# CDR3 mutations in a nanobody designed against a Robertkochia DUF4377 protein

## The starting design

The starting design is a 123-residue nanobody (VHH) directed at a DUF4377 domain-containing protein from Robertkochia.

Target sequence: MIFTGVVITACEKDDICPPDSGTTAYLKVGFFDIQDREVPKAVPRLRIVGVGKDITVGTFADRSSQTEVALPLKNYDTASEFFLVQDSASDSTGAEIGNIDRLAVNYQTNERFISRGCGYAVTYTLNQVTQNPGGSDPSPWILALEVTESGVEPQDTLHVKIYH

Starting nanobody: QVQLVESGGGLVQAGGSLRLSCTASGRTFSDYDMAWFRQAPGKERDRVSAISYDGSETWYHDSVKGRFTISRDNAKNTVYLQMNSLKPEDTAVYYCAAALFLRDTGDYLKIYWGQGTQVTVSS

Predicted starting complex, target first:
Amino acid sequence: MIFTGVVITACEKDDICPPDSGTTAYLKVGFFDIQDREVPKAVPRLRIVGVGKDITVGTFADRSSQTEVALPLKNYDTASEFFLVQDSASDSTGAEIGNIDRLAVNYQTNERFISRGCGYAVTYTLNQVTQNPGGSDPSPWILALEVTESGVEPQDTLHVKIYH
Amino acid sequence: QVQLVESGGGLVQAGGSLRLSCTASGRTFSDYDMAWFRQAPGKERDRVSAISYDGSETWYHDSVKGRFTISRDNAKNTVYLQMNSLKPEDTAVYYCAAALFLRDTGDYLKIYWGQGTQVTVSS
């Protein structure tokens, strides 16, 4: 008896589980002009690496120009830190010559049970976001930042604005 | 963040030995490849030796092969450079560096530098 095949194909998305089931929300970071803080300003040749990881962040093309990025937060921890490189390039030995800054994010991790079949949705509540913690080199490219939304959920809303 | 502090430098006669240490404070030391660099007066900083984050791979500049040995103790957050058969040409400020190797790109992020320790080899 093959009744379910026709009914299932009539539904665009699987409505058994919400879109956020089995997923983790991303930290949305936008880049803006320090001289005109409502104007998006791309970071040229942007590279981002999570502290404790050995690969670049996979949510955007490495060394591309970006006005906004989505960053994964550690869902097993209350802190994540990132290296953010402006004008990323390699010298002849493969060494980074771009300007490396850091972003530290402290938060609470929230798990929402959906169902046995759908698992959990993971969201976060931001406590503090800090540029270049523990002092800075004399030439940071991140000049200021602002938390615009502390609830990190699967929404198309910026959580952090970085001014450069 | 990581702060790197070198020690063990000093004055030694040619043919002698010194052991440099570099101790990391702060975040997990085992996340980083470690390297020793040196800079003689009026010269550019040159890479002397490097060791992978887990100690499984080492590299030596040809001028020090067979005389210098790099090692690390991740439990003590320390990297070592054993320098034997020292020559006057080894006179330099020696710097410890922490780097992150990116396996998707093959590039290095040279993230932290120590302040340096002086090694002087008298003839």
């Amino acid at each position: 008896m093959i009744f379910t095949g026709v009914v299932i194909t009539a539904c665009e998305k699987d409505d058994i589980c919400p879109p956020d089931s089995g997923t983790t929300a991303y930290l949305k970071v936008g880049f803006f002009d320090i001289q005109d803080r409502e104007v998006p300003k791309a970071v040229p040749r942007l590279r981002i690496v999570g502290v404790g990881k050995d690969i670049t962040v996979g949510t955007f093309a490495d060394r591309s120009s970006q006005t906004e990025v989505a960053l994964p937060l550690k869902n097993y921890d209350t802190a994540s830190e990132f290296f953010l490189v402006q004008d990323s390039a390699s010298d002849s030995t493969g060494a980074e010559i771009g300007n490396i800054d850091r972003l530290a994010v402290n938060y609470q991790t929230n798990e929402r049970f959906i169902s046995r079949g759908c698992g959990y949705a993971v969201t976060y509540t931001l406590n503090q976001v800090t540029q270049n913690p523990g002092g800075s080199d004399p030439s940071p490219w991140i000049l200021a930042l602002e938390v615009t939304e502390s609830g990190v959920e699967p929404q198309d809303t910026l959580h952090v604005k970085i001014y450069h | 963040q990581v702060q790197l502090v070198e020690s063990g430098g000093g004055l030694v006669q040619a043919g002698g030995s010194l052991r440099l240490s570099c101790t990391a404070s702060g975040r997990t030391f085992s996340d980083y490849d470690m390297a020793w660099f040196r800079q003689a007066p009026g010269k550019e900083r040159d890479r002397v030796s490097a060791i992978s984050y887990d100690g499984s791979e080492t590299w030596y500049h040809d001028s020090v092969k067979g005389r210098f040995t790099i090692s690390r103790d991740n439990a003590k957050n320390t990297v070592y450079l054993q320098m034997n058969s020292l020559k006057p040409e080894d006179t330099a400020v020696y710097y410890c560096a922490a780097a992150l190797f990116l396996r998707d790109t093959g590039d290095y992020l040279k993230i932290y530098w120590g302040q340096g320790t002086q090694v002087t080899v008298s003839s």

Nothing here has been tested at the bench: all structures and effects on binding are computed. Residues are numbered sequentially along each chain, without an antibody numbering scheme.

The nanobody sits on the target mainly through CDR3. Its L102, L109 and I111 lie against a strand surface that includes target V49, F83 and I100, while its R103, D104, D107 and Y108 make polar contacts around that surface. Outside CDR3, binder Q1 touches target G134, and binder R27 forms a salt bridge with target E81.

Each step mutates a binder residue in the parent sequence, meaning the best design up to that point.

## Step 1: L109P

L109P replaces a CDR3 leucine that packs against target V49, F83, E96 and I100. In silico, the variant's affinity falls far below that of the parent sequence, which is retained.

No reliable binding pose emerges. Proline has less reach than leucine and restricts the backbone, so it probably both leaves the nonpolar patch uncovered and distorts the loop.

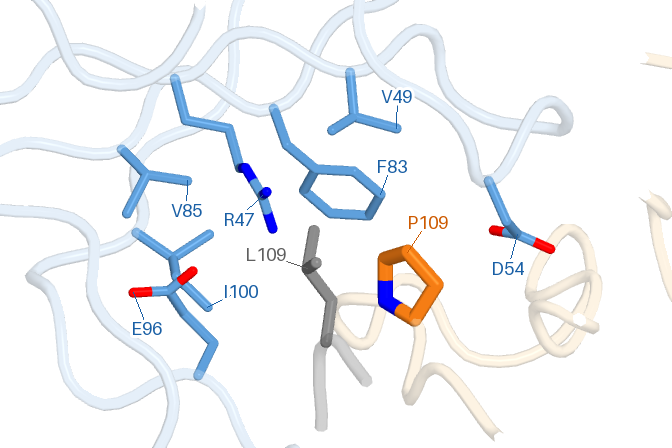
L109P near target R47, V49, D54, F83, V85, E96 and I100, with the old side chain in gray, the new one in orange and target residues in blue. Dashes in these pictures mark polar contacts in a single prediction; some don't hold up in repeat predictions, and the text doesn't count them.

## Step 2: D104L

Binder D104 rests against target loop residues I55 and T56 and hydrogen-bonds to T56, including its backbone. The computed verdict on D104L is strongly detrimental, and the aspartate stays.

The variant cannot be placed on the target with confidence. Leucine is roughly the shape of aspartate, but its side chain cannot accept hydrogen bonds, which suggests that packing alone is insufficient here.

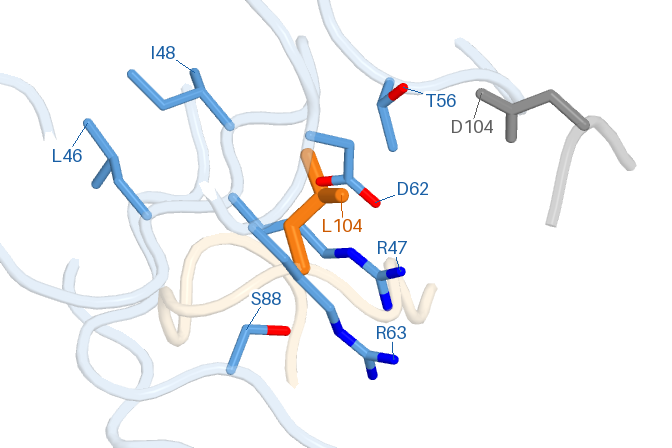
D104L, laid onto the parent pose, near target L46, R47, I48, T56, D62, R63 and S88.

## Step 3: Y108S

Y108S shrinks a binder residue whose backbone hydrogen-bonds to the backbone of target G94 and E96. For predicted binding, the result is a large loss relative to the parent sequence, and the mutation is dropped.

The modelled complex has no dependable arrangement. Serine could in principle make the same backbone bonds, so those contacts do not explain the loss. The tyrosine ring may help hold this stretch of CDR3 in position.

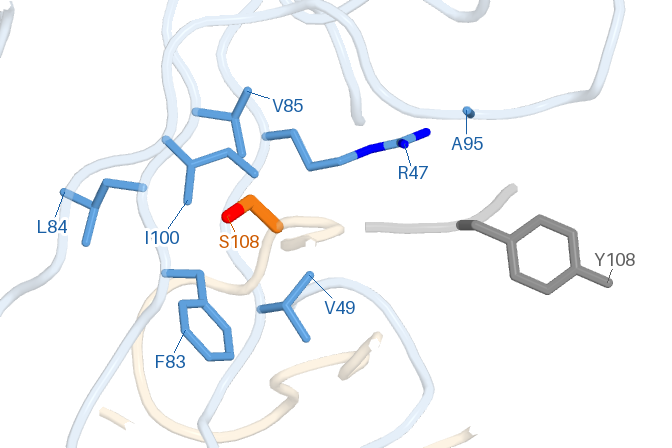
Y108S, laid onto the parent pose, near target R47, V49, F83, L84, V85, A95 and I100.

## Step 4: L109Y

L109Y puts an aromatic ring where leucine meets target V49, F83, E96 and I100. The modelled interaction with the target suffers greatly, so the parent sequence stands.

The variant's position on the target is uncertain. Tyrosine is longer and flatter than leucine and ends in a polar hydroxyl, so the site seems to require a particular shape as well as nonpolar surface.

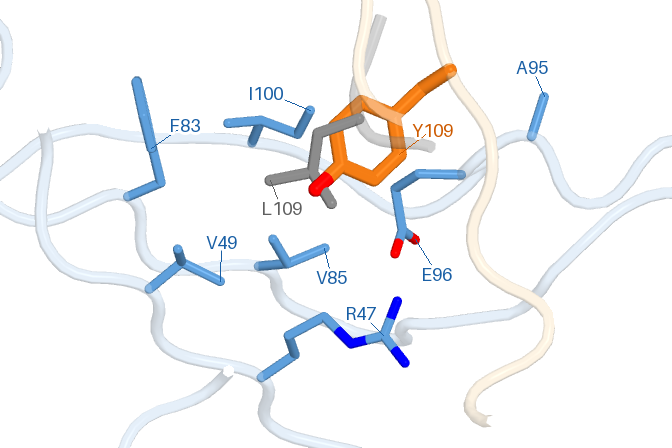
L109Y, laid onto the parent pose, near target R47, V49, F83, V85, A95, E96 and I100.

## Step 5: L109K

L109K gives the same position, in contact with target V49, F83, E96 and I100, a flexible, positively charged side chain. Predicted affinity declines steeply, and the leucine is kept.

No convincing pose is found. Although target E96 is acidic, the other neighbors are hydrophobic, and burying a charge among them probably costs more than any ion pair could return.

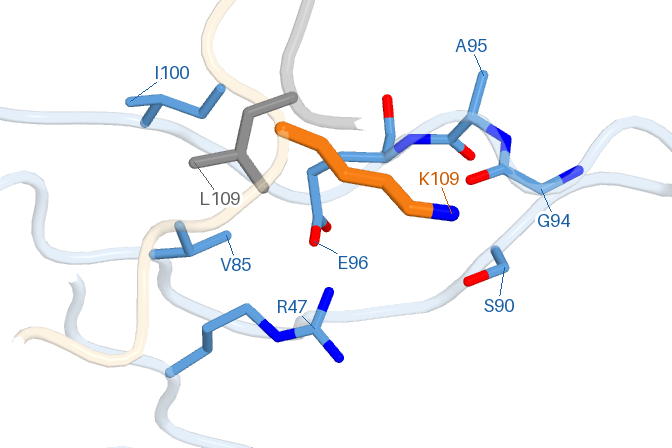
L109K, laid onto the parent pose, near target R47, V85, S90, G94, A95, E96 and I100.

## Step 6: I111L

Binder I111 packs against target F83, and I111L moves the branch of its side chain one carbon outward. The computed verdict is beneficial, and this variant becomes the parent sequence.

L111 keeps the contact with F83. In addition, binder L100 now packs on target F83, and binder Y108 on target G94. The change in shape may let the surrounding loop settle closer to the target.

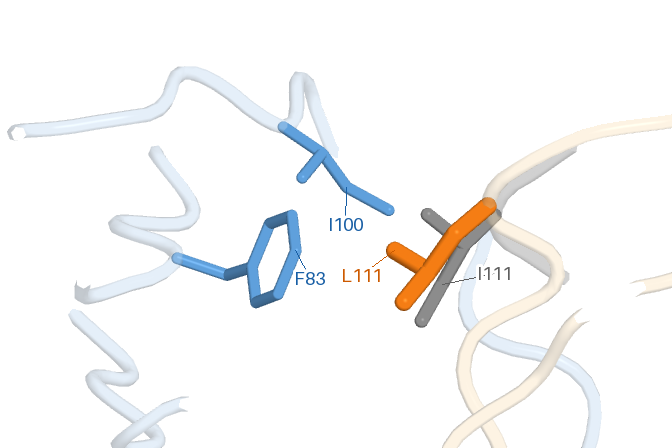
I111L beside target F83 and I100.

## Step 7: D104Y

D104Y replaces the aspartate that lies on target I55 and T56 and hydrogen-bonds to T56. The predicted result for binding is a heavy loss against the parent sequence, and the mutation is discarded.

As with leucine, no trustworthy pose remains. Tyrosine can form hydrogen bonds, but its hydroxyl lies much farther from the backbone. Both substitutions are consistent with a need for a short acceptor next to target T56.

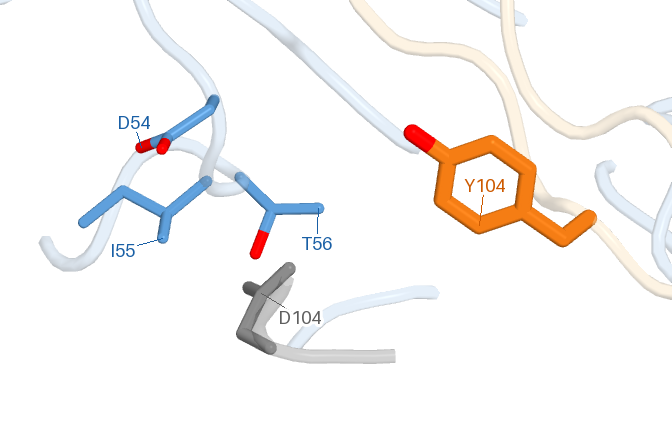
D104Y, laid onto the parent pose, near target D54, I55 and T56.

## Step 8: D107Y

Binder D107 packs against target R47, forms salt bridges with target R47 and R63, and hydrogen-bonds to target S90. With D107Y, the modelled interaction suffers severely, and the parent sequence is unchanged.

The variant does not settle into a credible complex. The likely reason is that a bulky, neutral ring cannot stand in for a compact negative charge between arginines.

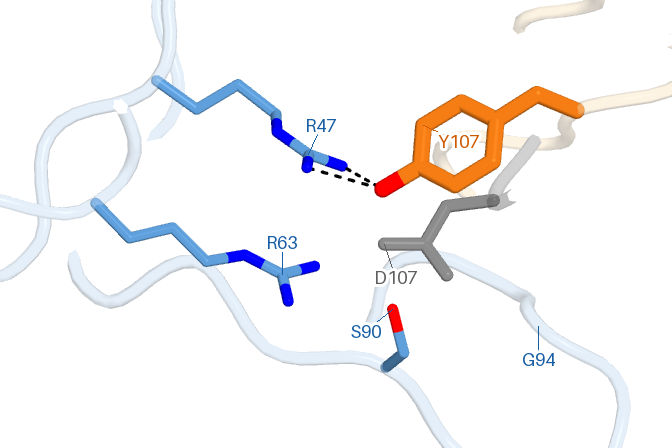
D107Y near target R47, R63, S90 and G94.

## Step 9: Y108I

In the current parent sequence, binder Y108 pairs backbone to backbone with target G94 and E96 and packs on target G94 and A95. In silico, the affinity of the Y108I variant declines, so tyrosine is retained.

I108 preserves the backbone bonds and the contact with A95 but no longer packs on G94. A flat ring probably covers the exposed backbone of a glycine better than a branched side chain does.

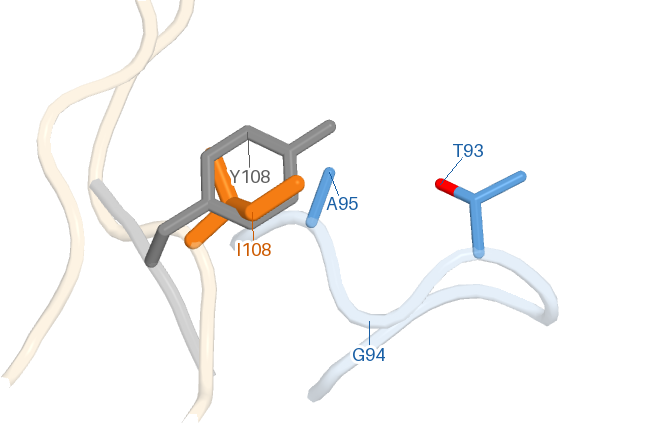
Y108I beside target T93, G94 and A95.

## Step 10: A99L

A99L enlarges a CDR3 residue that has no persistent contact with the target. The computed verdict is favorable, and the mutation joins I111L in the parent sequence.

L99 makes no persistent contact either, so the interface does not explain the gain. One possibility is that leucine supports the conformation of CDR3 by packing within the nanobody.

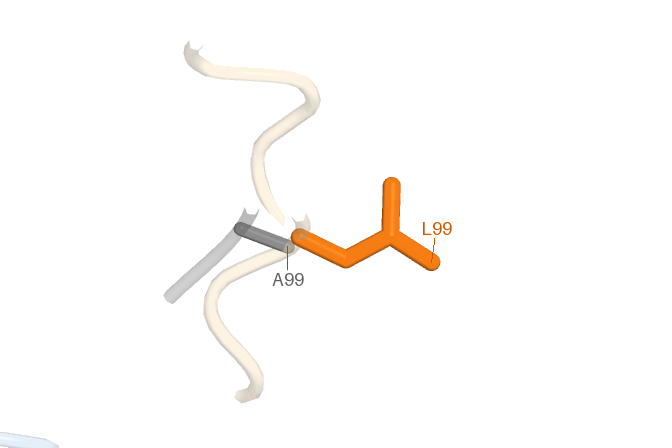
A99L, with no target residue close enough to be drawn.

## Step 11: L102H

Binder L102 lies against target R47 and V49 on a strand and target D54 in the adjoining loop. For L102H, predicted binding shows a large loss relative to the parent sequence, and the mutation is set aside.

No well-defined pose is obtained. The polar, planar imidazole is probably a poor substitute for leucine against the valine and the aliphatic part of the arginine.

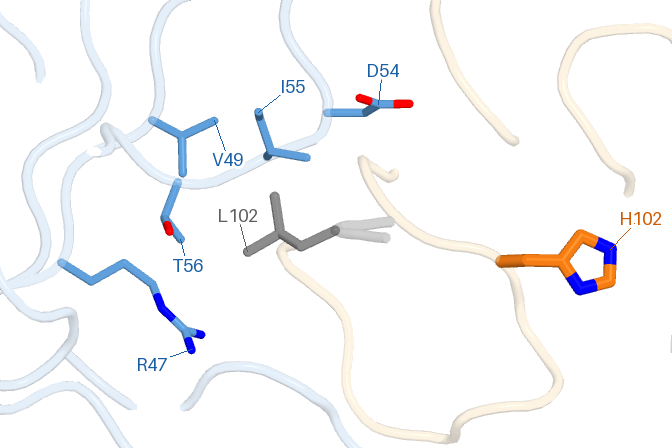
L102H, laid onto the parent pose, near target R47, V49, D54, I55 and T56.

## Step 12: L109R

L109R replaces the binder leucine that, in this parent sequence, packs on target E96 and I100. The modelled interaction suffers badly, and leucine stays.

The variant lacks a reliable placement. As with lysine, the nearby glutamate appears unable to compensate for a long, charged side chain. Together with proline and tyrosine, these results point to a site suited to leucine's size, shape and hydrophobicity.

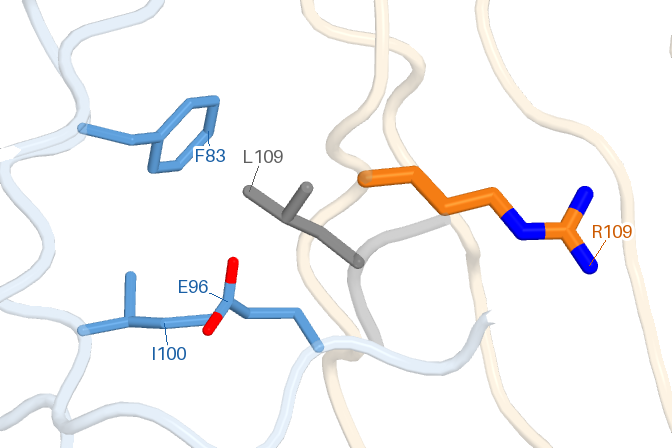
L109R, laid onto the parent pose, near target F83, E96 and I100.

## Step 13: L100W

Binder L100 packs against target D54 and F83, and L100W puts a much larger side chain in its place. Computed affinity declines relative to the parent sequence, and the mutation is not carried forward.

W100 instead packs on target G52 and K53 and hydrogen-bonds to the K53 backbone, while binder K110 gains a contact with target A95. The indole seems too large for the leucine's place, and its new loop contacts apparently do not make up for leaving F83.

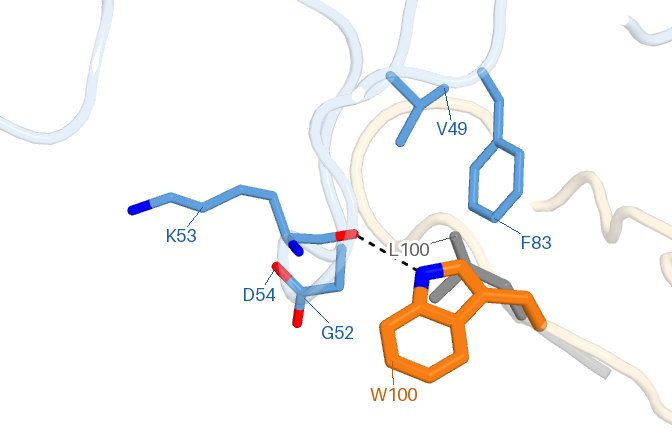
L100W near target V49, G52, K53, D54 and F83.

## Step 14: Y112K

Binder Y112 only grazes target F83 and R102. The computed verdict on Y112K is strongly detrimental, and the parent sequence is kept.

K112 has no lasting contact with the target. The loss of such light contacts does not account for so large an effect. Lysine may be repelled by target R102, or the tyrosine may help brace the base of CDR3.

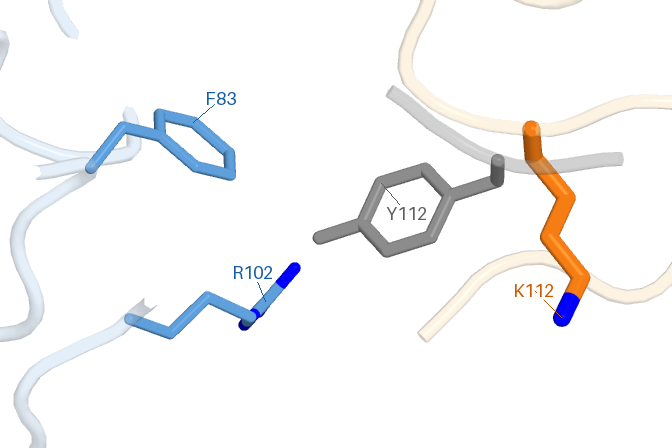
Y112K near target F83 and R102.

## Step 15: L100I

L100I changes the branching, but not the size, of the binder residue that touches target D54 and F83. The predicted result for binding is a gain, and the variant becomes the parent sequence.

Binder I100 keeps the contact with F83 and exchanges target D54 for target V49. Binder Y32 in CDR1 now also packs on F83, and binder Y112 hydrogen-bonds to target R102. In contrast to tryptophan, isoleucine appears to concentrate its packing on the hydrophobic strand surface, which may help its neighbors engage.

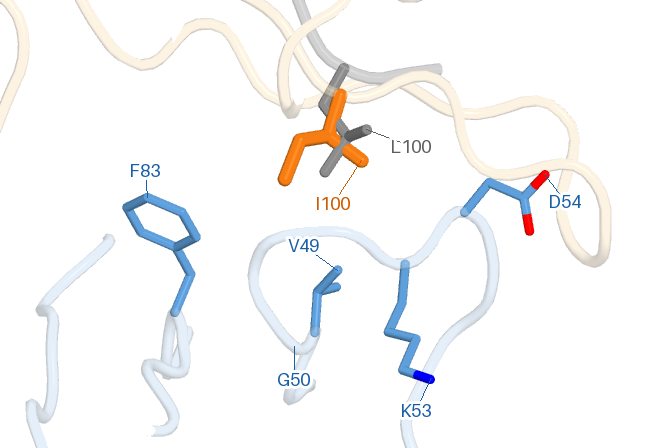
L100I near target V49, G50, K53, D54 and F83.

## Step 16: Y108W

Binder Y108 now hydrogen-bonds to target T93, in addition to its backbone pairing with target G94 and E96 and its packing on target G94 and A95. With Y108W, the modelled interaction suffers, and tyrosine is kept.

W108 retains the pairing and the packing and hydrogen-bonds to the T93 backbone, but binder L109 loses contact with target F83. The larger ring may shift its neighbor. Since serine and isoleucine also fare worse, tyrosine seems to cover this target loop without disturbing the adjacent packing.

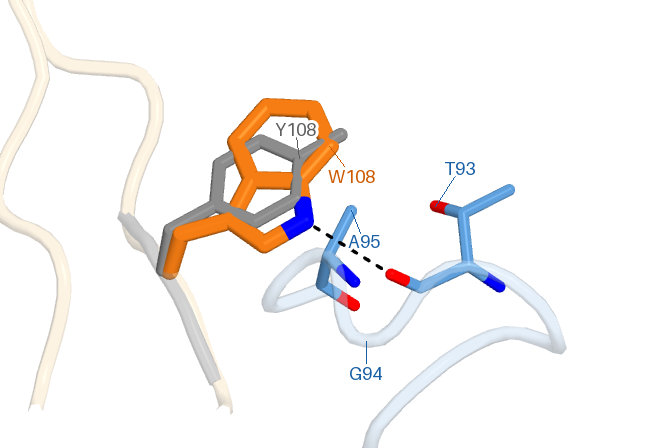
Y108W beside target T93, G94 and A95.

## The final design: A99L/L100I/I111L

The best design overall carries A99L/L100I/I111L. Its predicted binding is far better than that of the starting design, and its interface is modelled with confidence.

Final nanobody: QVQLVESGGGLVQAGGSLRLSCTASGRTFSDYDMAWFRQAPGKERDRVSAISYDGSETWYHDSVKGRFTISRDNAKNTVYLQMNSLKPEDTAVYYCAALIFLRDTGDYLKLYWGQGTQVTVSS

CDR3 still supplies most of the interface. CDR1 contributes through D31, on target V51 and G52, and Y32, on target F83.

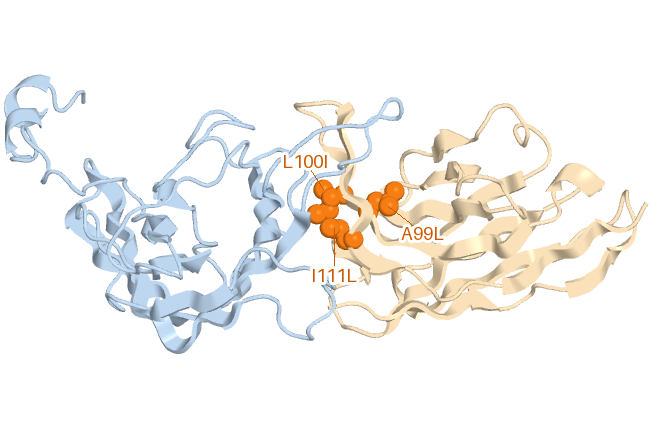
The final complex, with the target in pale blue, the binder in pale orange and the side chains that differ from the start as orange spheres.

## What this target wants from a binder

The predictions favor medium-sized aliphatic side chains over the strand surface formed by target V49, F83 and I100. On the binder, that means isoleucine at 100 and leucine at 102, 109 and 111, with branching mattering even at constant size. Leucine is also preferred to alanine at 99, although it has no steady target contact.

Around this patch, the predictions favor binder D104 against target T56 and binder D107 against target R47, R63 and S90. Tyrosine is preferred at binder 108, along the target loop from T93 to E96, and at binder 112, beside target R102. Binder R103 pairs with target D54 through both backbone and side chain, but its importance is untested.

The changes to avoid, according to the predictions, are proline, tyrosine or a positive charge at 109, histidine at 102, tryptophan at 100 and lysine at 112. The same holds for serine, isoleucine or tryptophan at 108, and for replacing the aspartate at 104 or 107 with a larger, neutral residue.